Side-chain replacements in a nanobody modelled against a Paenibacillus helix-turn-helix regulator

The starting design is a 119-residue nanobody (VHH), modelled with its CDR loops and part of its framework against a helix-turn-helix transcriptional regulator from Paenibacillus, possibly one domain of the full protein.

Target sequence: MTKPFRTWKDIKAELDYASETKKKAISFAAQLTNTILKRQHSYDISTADLANKAGVNAWEVEELKREDVIPSFDLLIKLAIALDVEFIIK

Starting nanobody: QVQLQESGGGLVQAGGSLRLSCAASGITSNNFAAAWYRQTPGKQRERIAIILSEIAIFYVDSVKGRFTISRDDAKNTMYLQMNSLIPEDTAVYYCNLKSRDVDIKEEFWGRGTQVTVSS

This is the structural model for those sequences.
Amino acid sequence: MTKPFRTWKDIKAELDYASETKKKAISFAAQLTNTILKRQHSYDISTADLANKAGVNAWEVEELKREDVIPSFDLLIKLAIALDVEFIIK
Amino acid sequence: QVQLQESGGGLVQAGGSLRLSCAASGITSNNFAAAWYRQTPGKQRERIAIILSEIAIFYVDSVKGRFTISRDDAKNTMYLQMNSLIPEDTAVYYCNLKSRDVDIKEEFWGRGTQVTVSS
Repeated sequence: MTKPFRTWKDIKAELDYASETKKKAISFAAQLTNTILKRQHSYDISTADLANKAGVNAWEVEELKREDVIPSFDLLIKLAIALDVEFIIK
Repeated sequence: QVQLQESGGGLVQAGGSLRLSCAASGITSNNFAAAWYRQTPGKQRERIAIILSEIAIFYVDSVKGRFTISRDDAKNTMYLQMNSLIPEDTAVYYCNLKSRDVDIKEEFWGRGTQVTVSS
């Protein structure tokens, strides 16, 4: 059955779903970024050494500090592995 | 009570090798990041190697390729293999354990062992 046009309820549900997905992605990226930066600081590991260990560019590590950009999942995983960050899924 | 006991220091000629050991008691060392520091008189203590896991090991440039940090969890002991020693490596060497949980401020130090490299 094809609707001739979308209802306000349909549009709101799509926006609410997209908003929740985006909110969860941002939250996940922020938590992992925070953990990475905390470990780097706690162990006094230079950005150059961390980037080299993770196989990424140093500028990519510096980008983690930007609040207006969500780091890629690939970057976050590489950095987490380089710092021995453990993942626990409940 | 937690104790870290370094051993293996001493006098060695330039080009020689030493292996430092740090035996931990009163704690399971695999719950901690392990590190070696060194200090010369009048200078700040410098971390030269840290091992977070077998794949997460970091060295300062001055020791890369010459020193190897490792640990044996079964013996609750960590090591620093020092090869191609030069007089600039002369220092007191300290082992250090720091909690892997960065929100827990738990850290332990050994008393240090002297390494002297003669020319």

All structures and outcomes here are computed views of the interface, and none is a laboratory measurement. Numbering runs sequentially along each chain and follows no antibody scheme.

The binder's Ala33 (CDR1), Ile50 and Leu52 (CDR2) gather around target Tyr43, while framework Arg47 hydrogen-bonds to the target backbone at Tyr43 and Asp44. Binder Phe58 (CDR2) rests on target Ile45, Asp49 and Lys53. Among the charged groups, binder Lys64, Arg100 and Asp103 form salt bridges with target Asp49, Asp84 and Lys38, respectively. Each step modifies the best design so far, called the parent sequence, and is compared with it.

Step 1. In CDR2, alanine 56 is changed to leucine and phenylalanine 58 to aspartate. Ala56 grazes target Ile81, Ala82 and Asp84, and Phe58 covers Ile45, Asp49 and Lys53. The pair is predicted to be severely damaging, with no reliable pose, and is dropped. Exchanging an aromatic ring for a negative charge beside target Asp49 is a plausible cause, although the leucine may contribute.

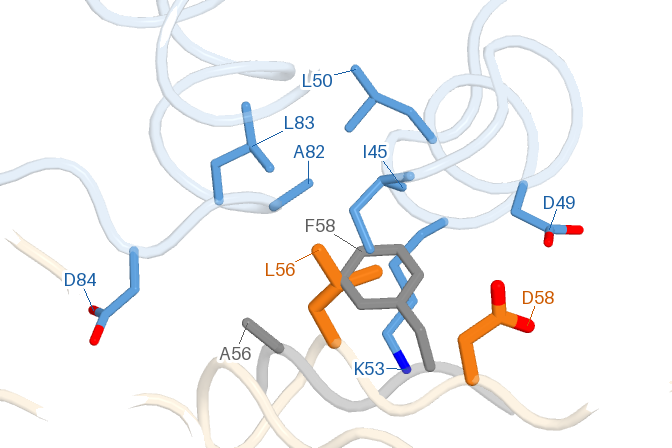
Phe58 to aspartate and Ala56 to leucine near target Ile45, Asp49, Lys53 and Ala82, with old side chains gray, new ones orange and target residues blue. Here and below, any dashes link polar atoms that lie close in one sampled model; the text goes by what most predictions agree on, which may be fewer bonds.

Step 2. Serine 29 in CDR1, which has no stable target contact, is changed to isoleucine. Predicted binding is essentially unchanged, and the parent sequence stays. Ile29 also remains off the interface, which probably explains the indifference. A backbone hydrogen bond from binder Ser99 to target Tyr43 disappears without evident cost.

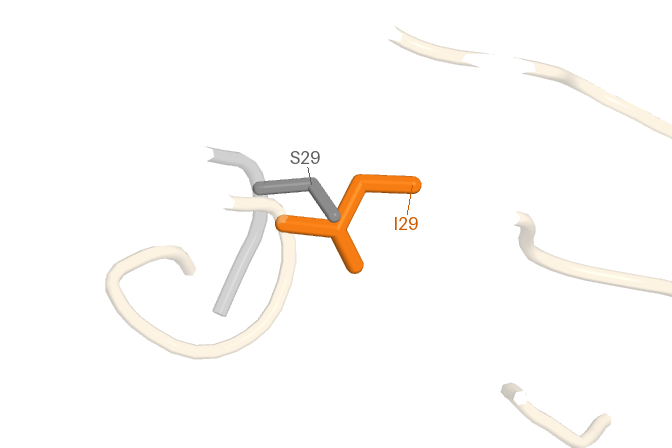
Ser29 to isoleucine, with no target residue near enough to draw.

Step 3. Phenylalanine 58 is changed to leucine, and arginine 100 in CDR3 to glutamate. Besides the Phe58 contacts, this involves Arg100's salt bridge to target Asp84 and its backbone hydrogen bond to Arg39. The result is computed to be strongly unfavorable and is discarded. No dependable pose emerges. Leucine may cover the Ile45 patch too poorly, or glutamate may be repelled by Asp84.

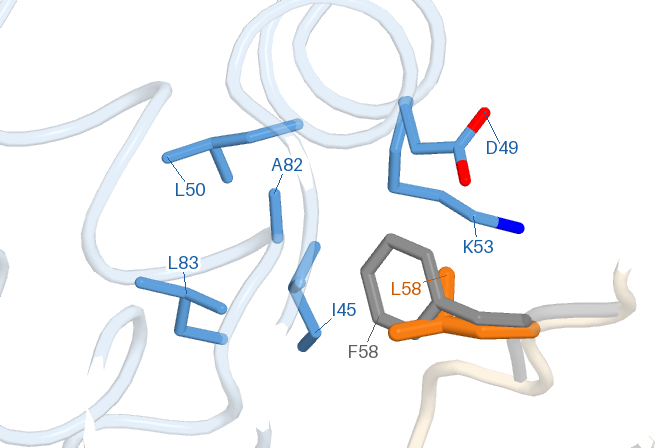
Phe58 to leucine, overlaid on the earlier pose, near target Ile45, Asp49 and Lys53.

Step 4. Alanine 56 is changed to valine and serine 99 in CDR3 to asparagine. Ala56 lightly contacts target Ile81, Ala82 and Asp84, and the Ser99 backbone bonds to Tyr43. The replacements are predicted to be tolerated, without gain, and are not kept. Val56 and binder Leu52 now lean on Asp84 in place of binder Ser53, while Asn99 only brushes Tyr43. These shifts apparently balance out.

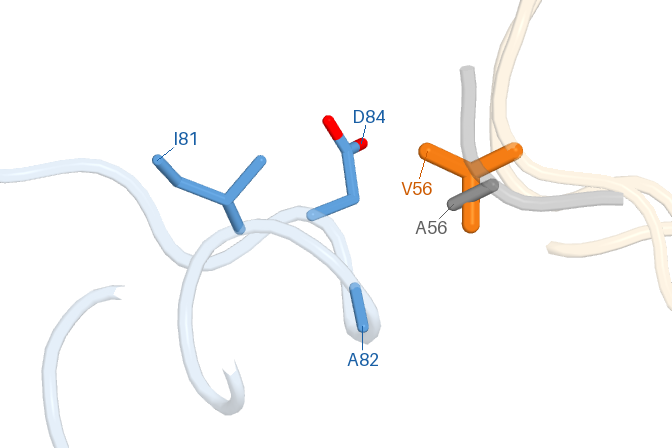
Ala56 to valine beside target Ile81, Ala82 and Asp84.

Step 5. Serine 53 in CDR2, which lies against target Asp84, is changed to proline. The variant is predicted to bind far more weakly, so the parent sequence stands. The model cannot place it with confidence. Proline removes both the hydroxyl and the backbone NH and restricts the chain, which may distort a loop that supplies much of the interface.

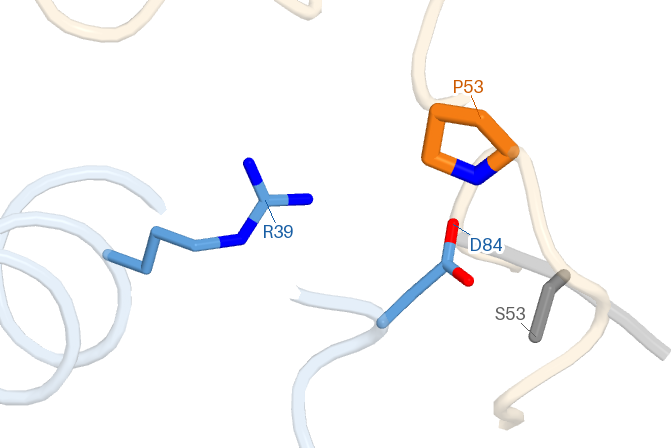
Ser53 to proline, overlaid on the earlier pose, near target Arg39 and Asp84.

Step 6. Alanine 33, which touches target Tyr43, is changed to serine, and so is lysine 98 in CDR3, which hydrogen-bonds to the backbone of target Ser42. This is expected to hurt badly and is not adopted. No convincing complex forms. Ser33 brings polarity to the nonpolar surroundings of Tyr43, and Ser98 is probably too short to reach Ser42; either could be responsible.

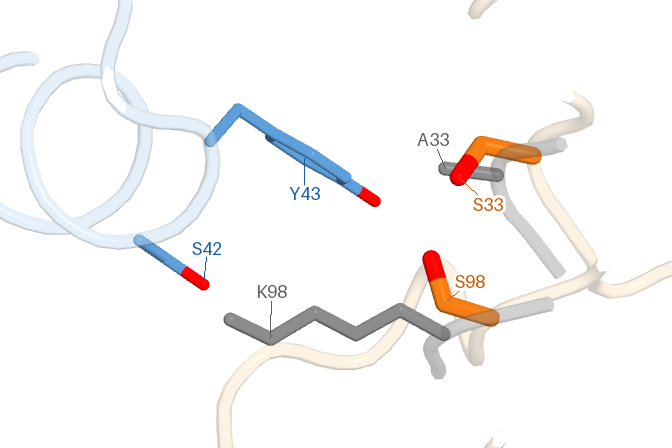
Lys98 and Ala33 to serine near target Ser42 and Tyr43.

Step 7. Isoleucine 50 is changed to threonine and phenylalanine 58 to glutamate. The old side chains press on target Tyr43 and the Ile45 patch, respectively. Predicted binding is sharply reduced, and the pair is set aside. The pose becomes uncertain, possibly because both sites lose nonpolar surface while a negative charge arrives near target Asp49.

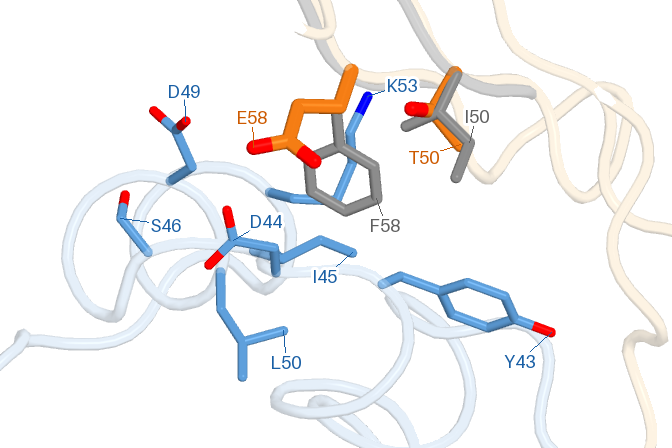
Phe58 to glutamate and Ile50 to threonine, overlaid on the earlier pose, near target Tyr43, Ile45, Asp49 and Lys53.

Step 8. Isoleucine 55 in CDR2, in marginal contact with target Lys53 and Ile81, is changed to arginine. The replacement is computed to be neutral and is not retained. Arg55 merely skims Lys53, suggesting an exposed position where a charge can remain in solvent.

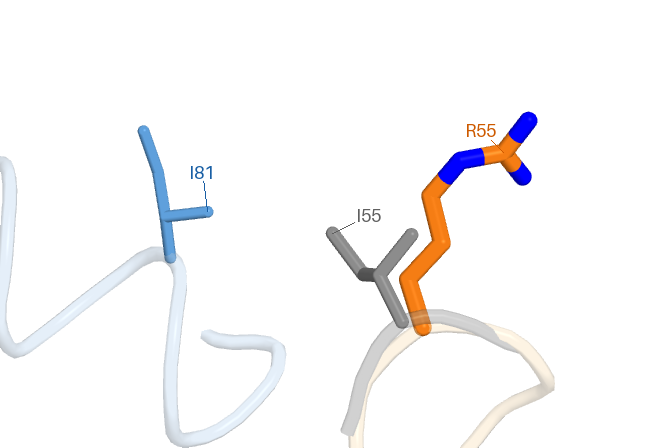
Ile55 to arginine near target Ile81.

Step 9. Alanine 33 is changed to phenylalanine and arginine 100 to aspartate. Ala33 touches target Tyr43, and Arg100 engages Arg39 and Asp84. Together they are predicted to be tolerated, and the parent sequence remains. Phe33 lies against both Arg39 and Tyr43, the Asp100 backbone bonds to Tyr43, and binder Val102 also reaches that ring. Gone are the Asp84 salt bridge, Leu52's contact with Tyr43 and Lys98's bond to Ser42. The added packing may compensate. An acid at position 100 is therefore not always harmful, which casts more suspicion on Leu58 in step 3.

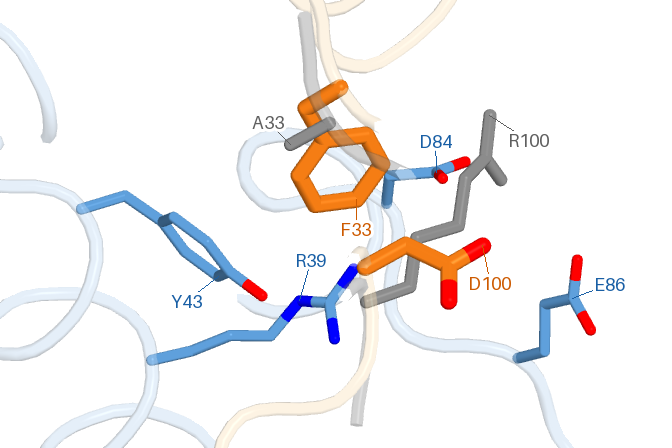
Arg100 to aspartate and Ala33 to phenylalanine near target Arg39, Tyr43, Asp84 and Glu86.

Step 10. Serine 53, against target Asp84, is changed to glutamate, and serine 99, backbone-bonded to Tyr43, to alanine. The combination is predicted to be highly damaging and is abandoned. It yields no trustworthy pose. Since position 99 accepts asparagine in step 4, repulsion between Glu53 and Asp84 is the likelier explanation.

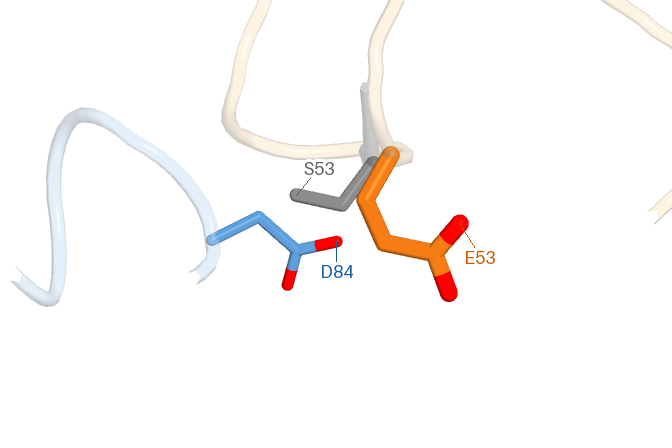
Ser53 to glutamate beside target Asp84.

Step 11. Phenylalanine 32 in CDR1 is changed to tyrosine and alanine 56 to asparagine. Phe32 has no lasting target contact, while Ala56 sits loosely by Ile81, Ala82 and Asp84. Predicted binding is improved, and this variant becomes the parent sequence. Tyr32 stays off the target, but Asn56 hydrogen-bonds to the Ile81 backbone and rests on Ala82. Elsewhere, binder Tyr37 gains a hydrogen bond to target Asp44, and Leu52 takes over from Ser53 against Asp84. Lys98 trades its bond to Ser42 for packing, and Ser99 loses its bond to Tyr43. An amide suits the exposed carbonyls at a helix end, so Asn56 may drive the gain, though it is not tested alone.

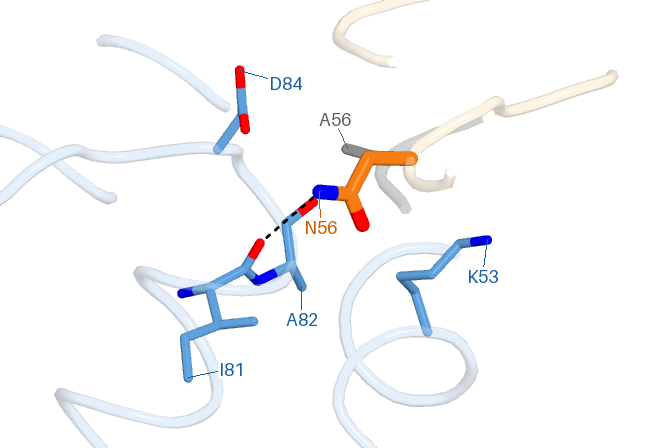
Ala56 to asparagine near target Lys53, Ile81, Ala82 and Asp84.

Step 12. Serine 53 is changed to leucine, isoleucine 55 to valine and lysine 98 to proline. Ser53 and Ile55 now only graze target Asp84 and Lys53, respectively, whereas Lys98 lies along Ser42 and Tyr43. The set is computed to be very unfavorable and is rejected. No reliable pose is found. Pro98 could both remove packing and bend CDR3, and Leu53 could crowd Asp84; the mild valine replacement is less suspect.

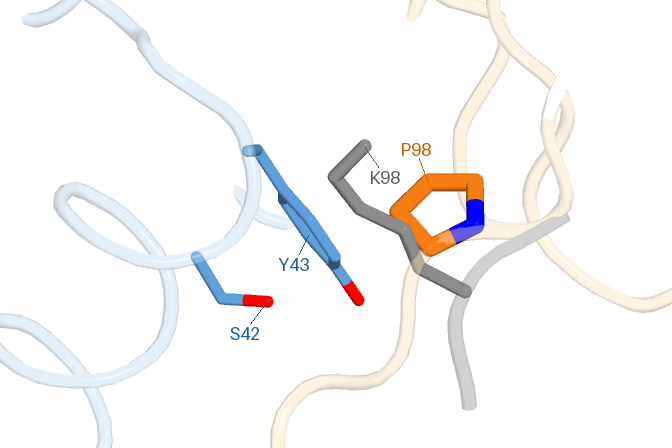
Lys98 to proline, overlaid on the earlier pose, near target Ser42 and Tyr43.

Step 13. Isoleucine 57 in CDR2, whose backbone hydrogen-bonds to target Lys53, is changed to threonine. The variant is predicted to bind more tightly and is carried forward. Thr57 keeps that bond, while binder Asn56 moves its hydrogen bond to the Ala82 backbone from Ile81 and no longer packs on Ala82. The contacts do not clearly explain the gain, but a polar, still beta-branched side chain may suit an exposed site.

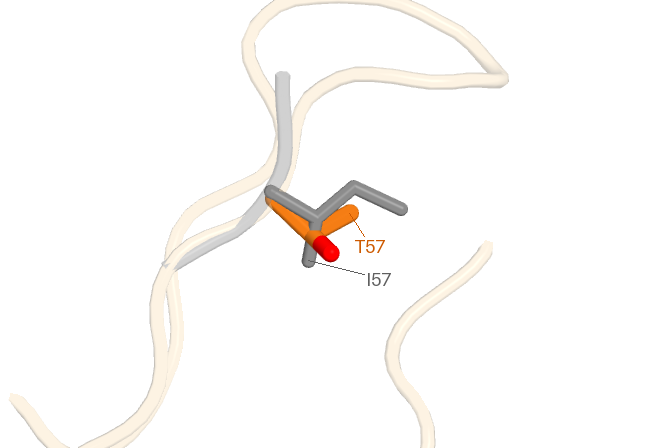
Ile57 to threonine, with no target residue close enough to show.

Step 14. Asparagine 56, bonded to the target Ala82 backbone, is changed to aspartate, and valine 102 in CDR3, resting on Lys38 and Arg39, to proline. The pair is expected to hurt greatly, leaving the parent sequence in place. The pose is no longer dependable. Aspartate cannot donate a hydrogen bond to a carbonyl and adds negative charge near target Asp84, while proline may reshape CDR3. The two effects cannot be separated.

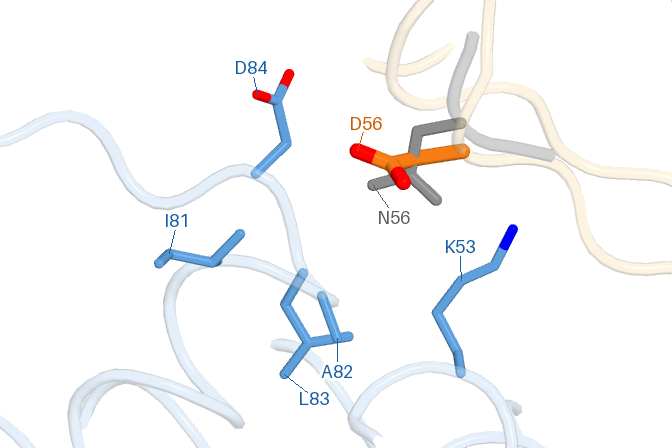
Asn56 to aspartate near target Ile81, Ala82, Leu83 and Asp84.

Step 15. Serine 29 is changed to isoleucine, serine 99 to proline and lysine 105 in CDR3 to arginine. Only Ser99 contacts the target, lightly at Tyr43. The set is predicted to be advantageous and becomes the parent sequence. Pro99 keeps that light contact, Ile29 and Arg105 make no steady ones, and binder Arg47 now packs against target Asp44. The contacts explain little. Proline may stiffen CDR3 in a suitable shape, and Ile29 alone is neutral in step 2, but the credit remains unassigned.

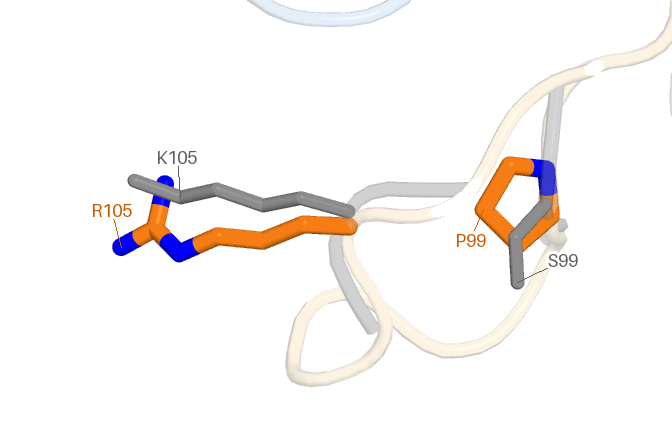
Ser99 to proline and Lys105 to arginine, with no target residue within drawing range.

Step 16. Threonine 57 is changed to tyrosine, phenylalanine 58 to tryptophan and arginine 100 to asparagine. The old residues contact target Lys53, the Ile45 patch, and Arg39 and Asp84, respectively. Predicted binding is greatly reduced, and the replacements are not kept. Trp58 covers the same patch, but Tyr57 loses the backbone bond to Lys53, which binder Ile55 now contacts through its own backbone. Asn100 retains the Arg39 bond and adds one to Tyr43, but has no salt bridge. So large a loss is not evident from the contacts; adjacent bulky rings may strain CDR2.

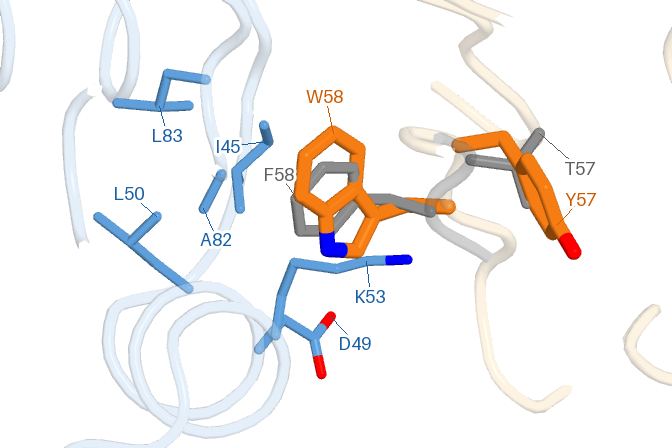
Phe58 to tryptophan and Thr57 to tyrosine near target Ile45, Asp49, Lys53 and Leu83.

Step 17. Isoleucine 104 in CDR3, without a persistent target contact, is changed to aspartate. The replacement is computed to make little difference and is not adopted. Asp104 also stays clear of the target, probably in solvent, while binder Val102 shifts toward target Ser42 and away from Thr35 and Arg39.

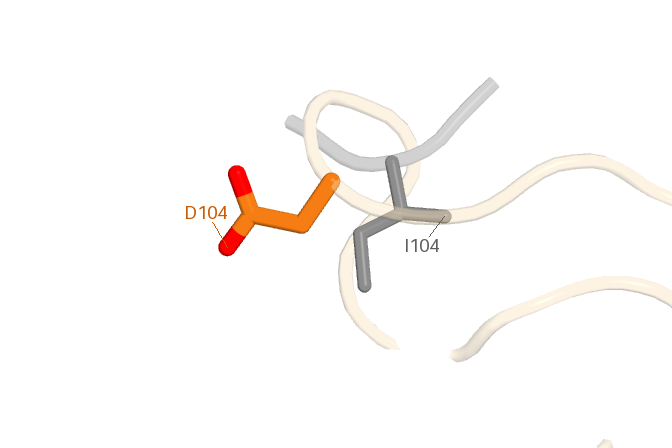
Ile104 to aspartate, with no target residue near enough to appear.

The best design is the product of step 15, carrying Ile29, Tyr32, Asn56, Thr57, Pro99 and Arg105. It is predicted to bind far more tightly than the starting design, with a confidently modelled interface.

Final nanobody: QVQLQESGGGLVQAGGSLRLSCAASGITINNYAAAWYRQTPGKQRERIAIILSEINTFYVDSVKGRFTISRDDAKNTMYLQMNSLIPEDTAVYYCNLKPRDVDIREEFWGRGTQVTVSS

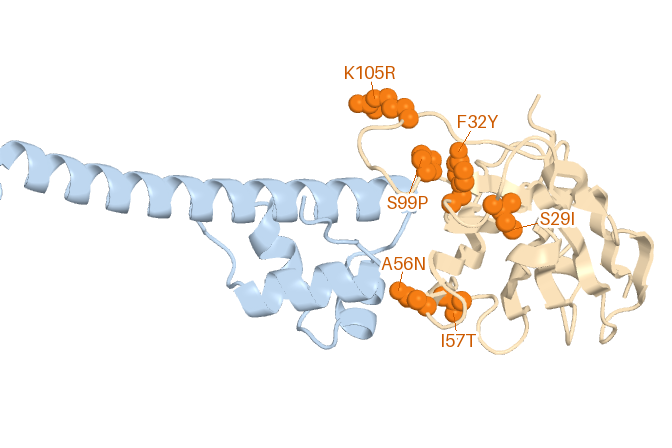
The whole final complex, with the target pale blue, the binder pale orange and side chains that differ from the start as orange spheres.

For this target, the predictions favor surrounding Tyr43 with nonpolar surface, supplied by binder Ala33, Ile50, Leu52 and the long side chain of Lys98. They also favor phenylalanine at binder position 58 over target Ile45, Asp49 and Lys53. Every variant replacing it is predicted to bind much more weakly, though each carries other replacements too.

Around this core, the favored design offers hydrogen-bond donors: Asn56 to the target's Ala82 backbone, and Tyr37 and Arg47 around Asp44. Threonine is preferred to isoleucine at binder position 57, with its backbone bonded to target Lys53. Binder Val102 rests on the helix bearing Thr35, Lys38 and Arg39. Binder Lys64, Arg100 and Asp103 complement target Asp49, Asp84 and Lys38, although the Arg100 bridge appears dispensable alongside Phe33.

The predictions argue against proline at binder position 53, where a small serine seems safest. Less certainly, they disfavor acids at 53, 56 and 58, close to target Asp84 or Asp49, smaller polar residues around Tyr43, and proline at 98 or 102. Proline is accommodated at binder position 99, and positions 29, 55 and 104 appear to leave room for variation.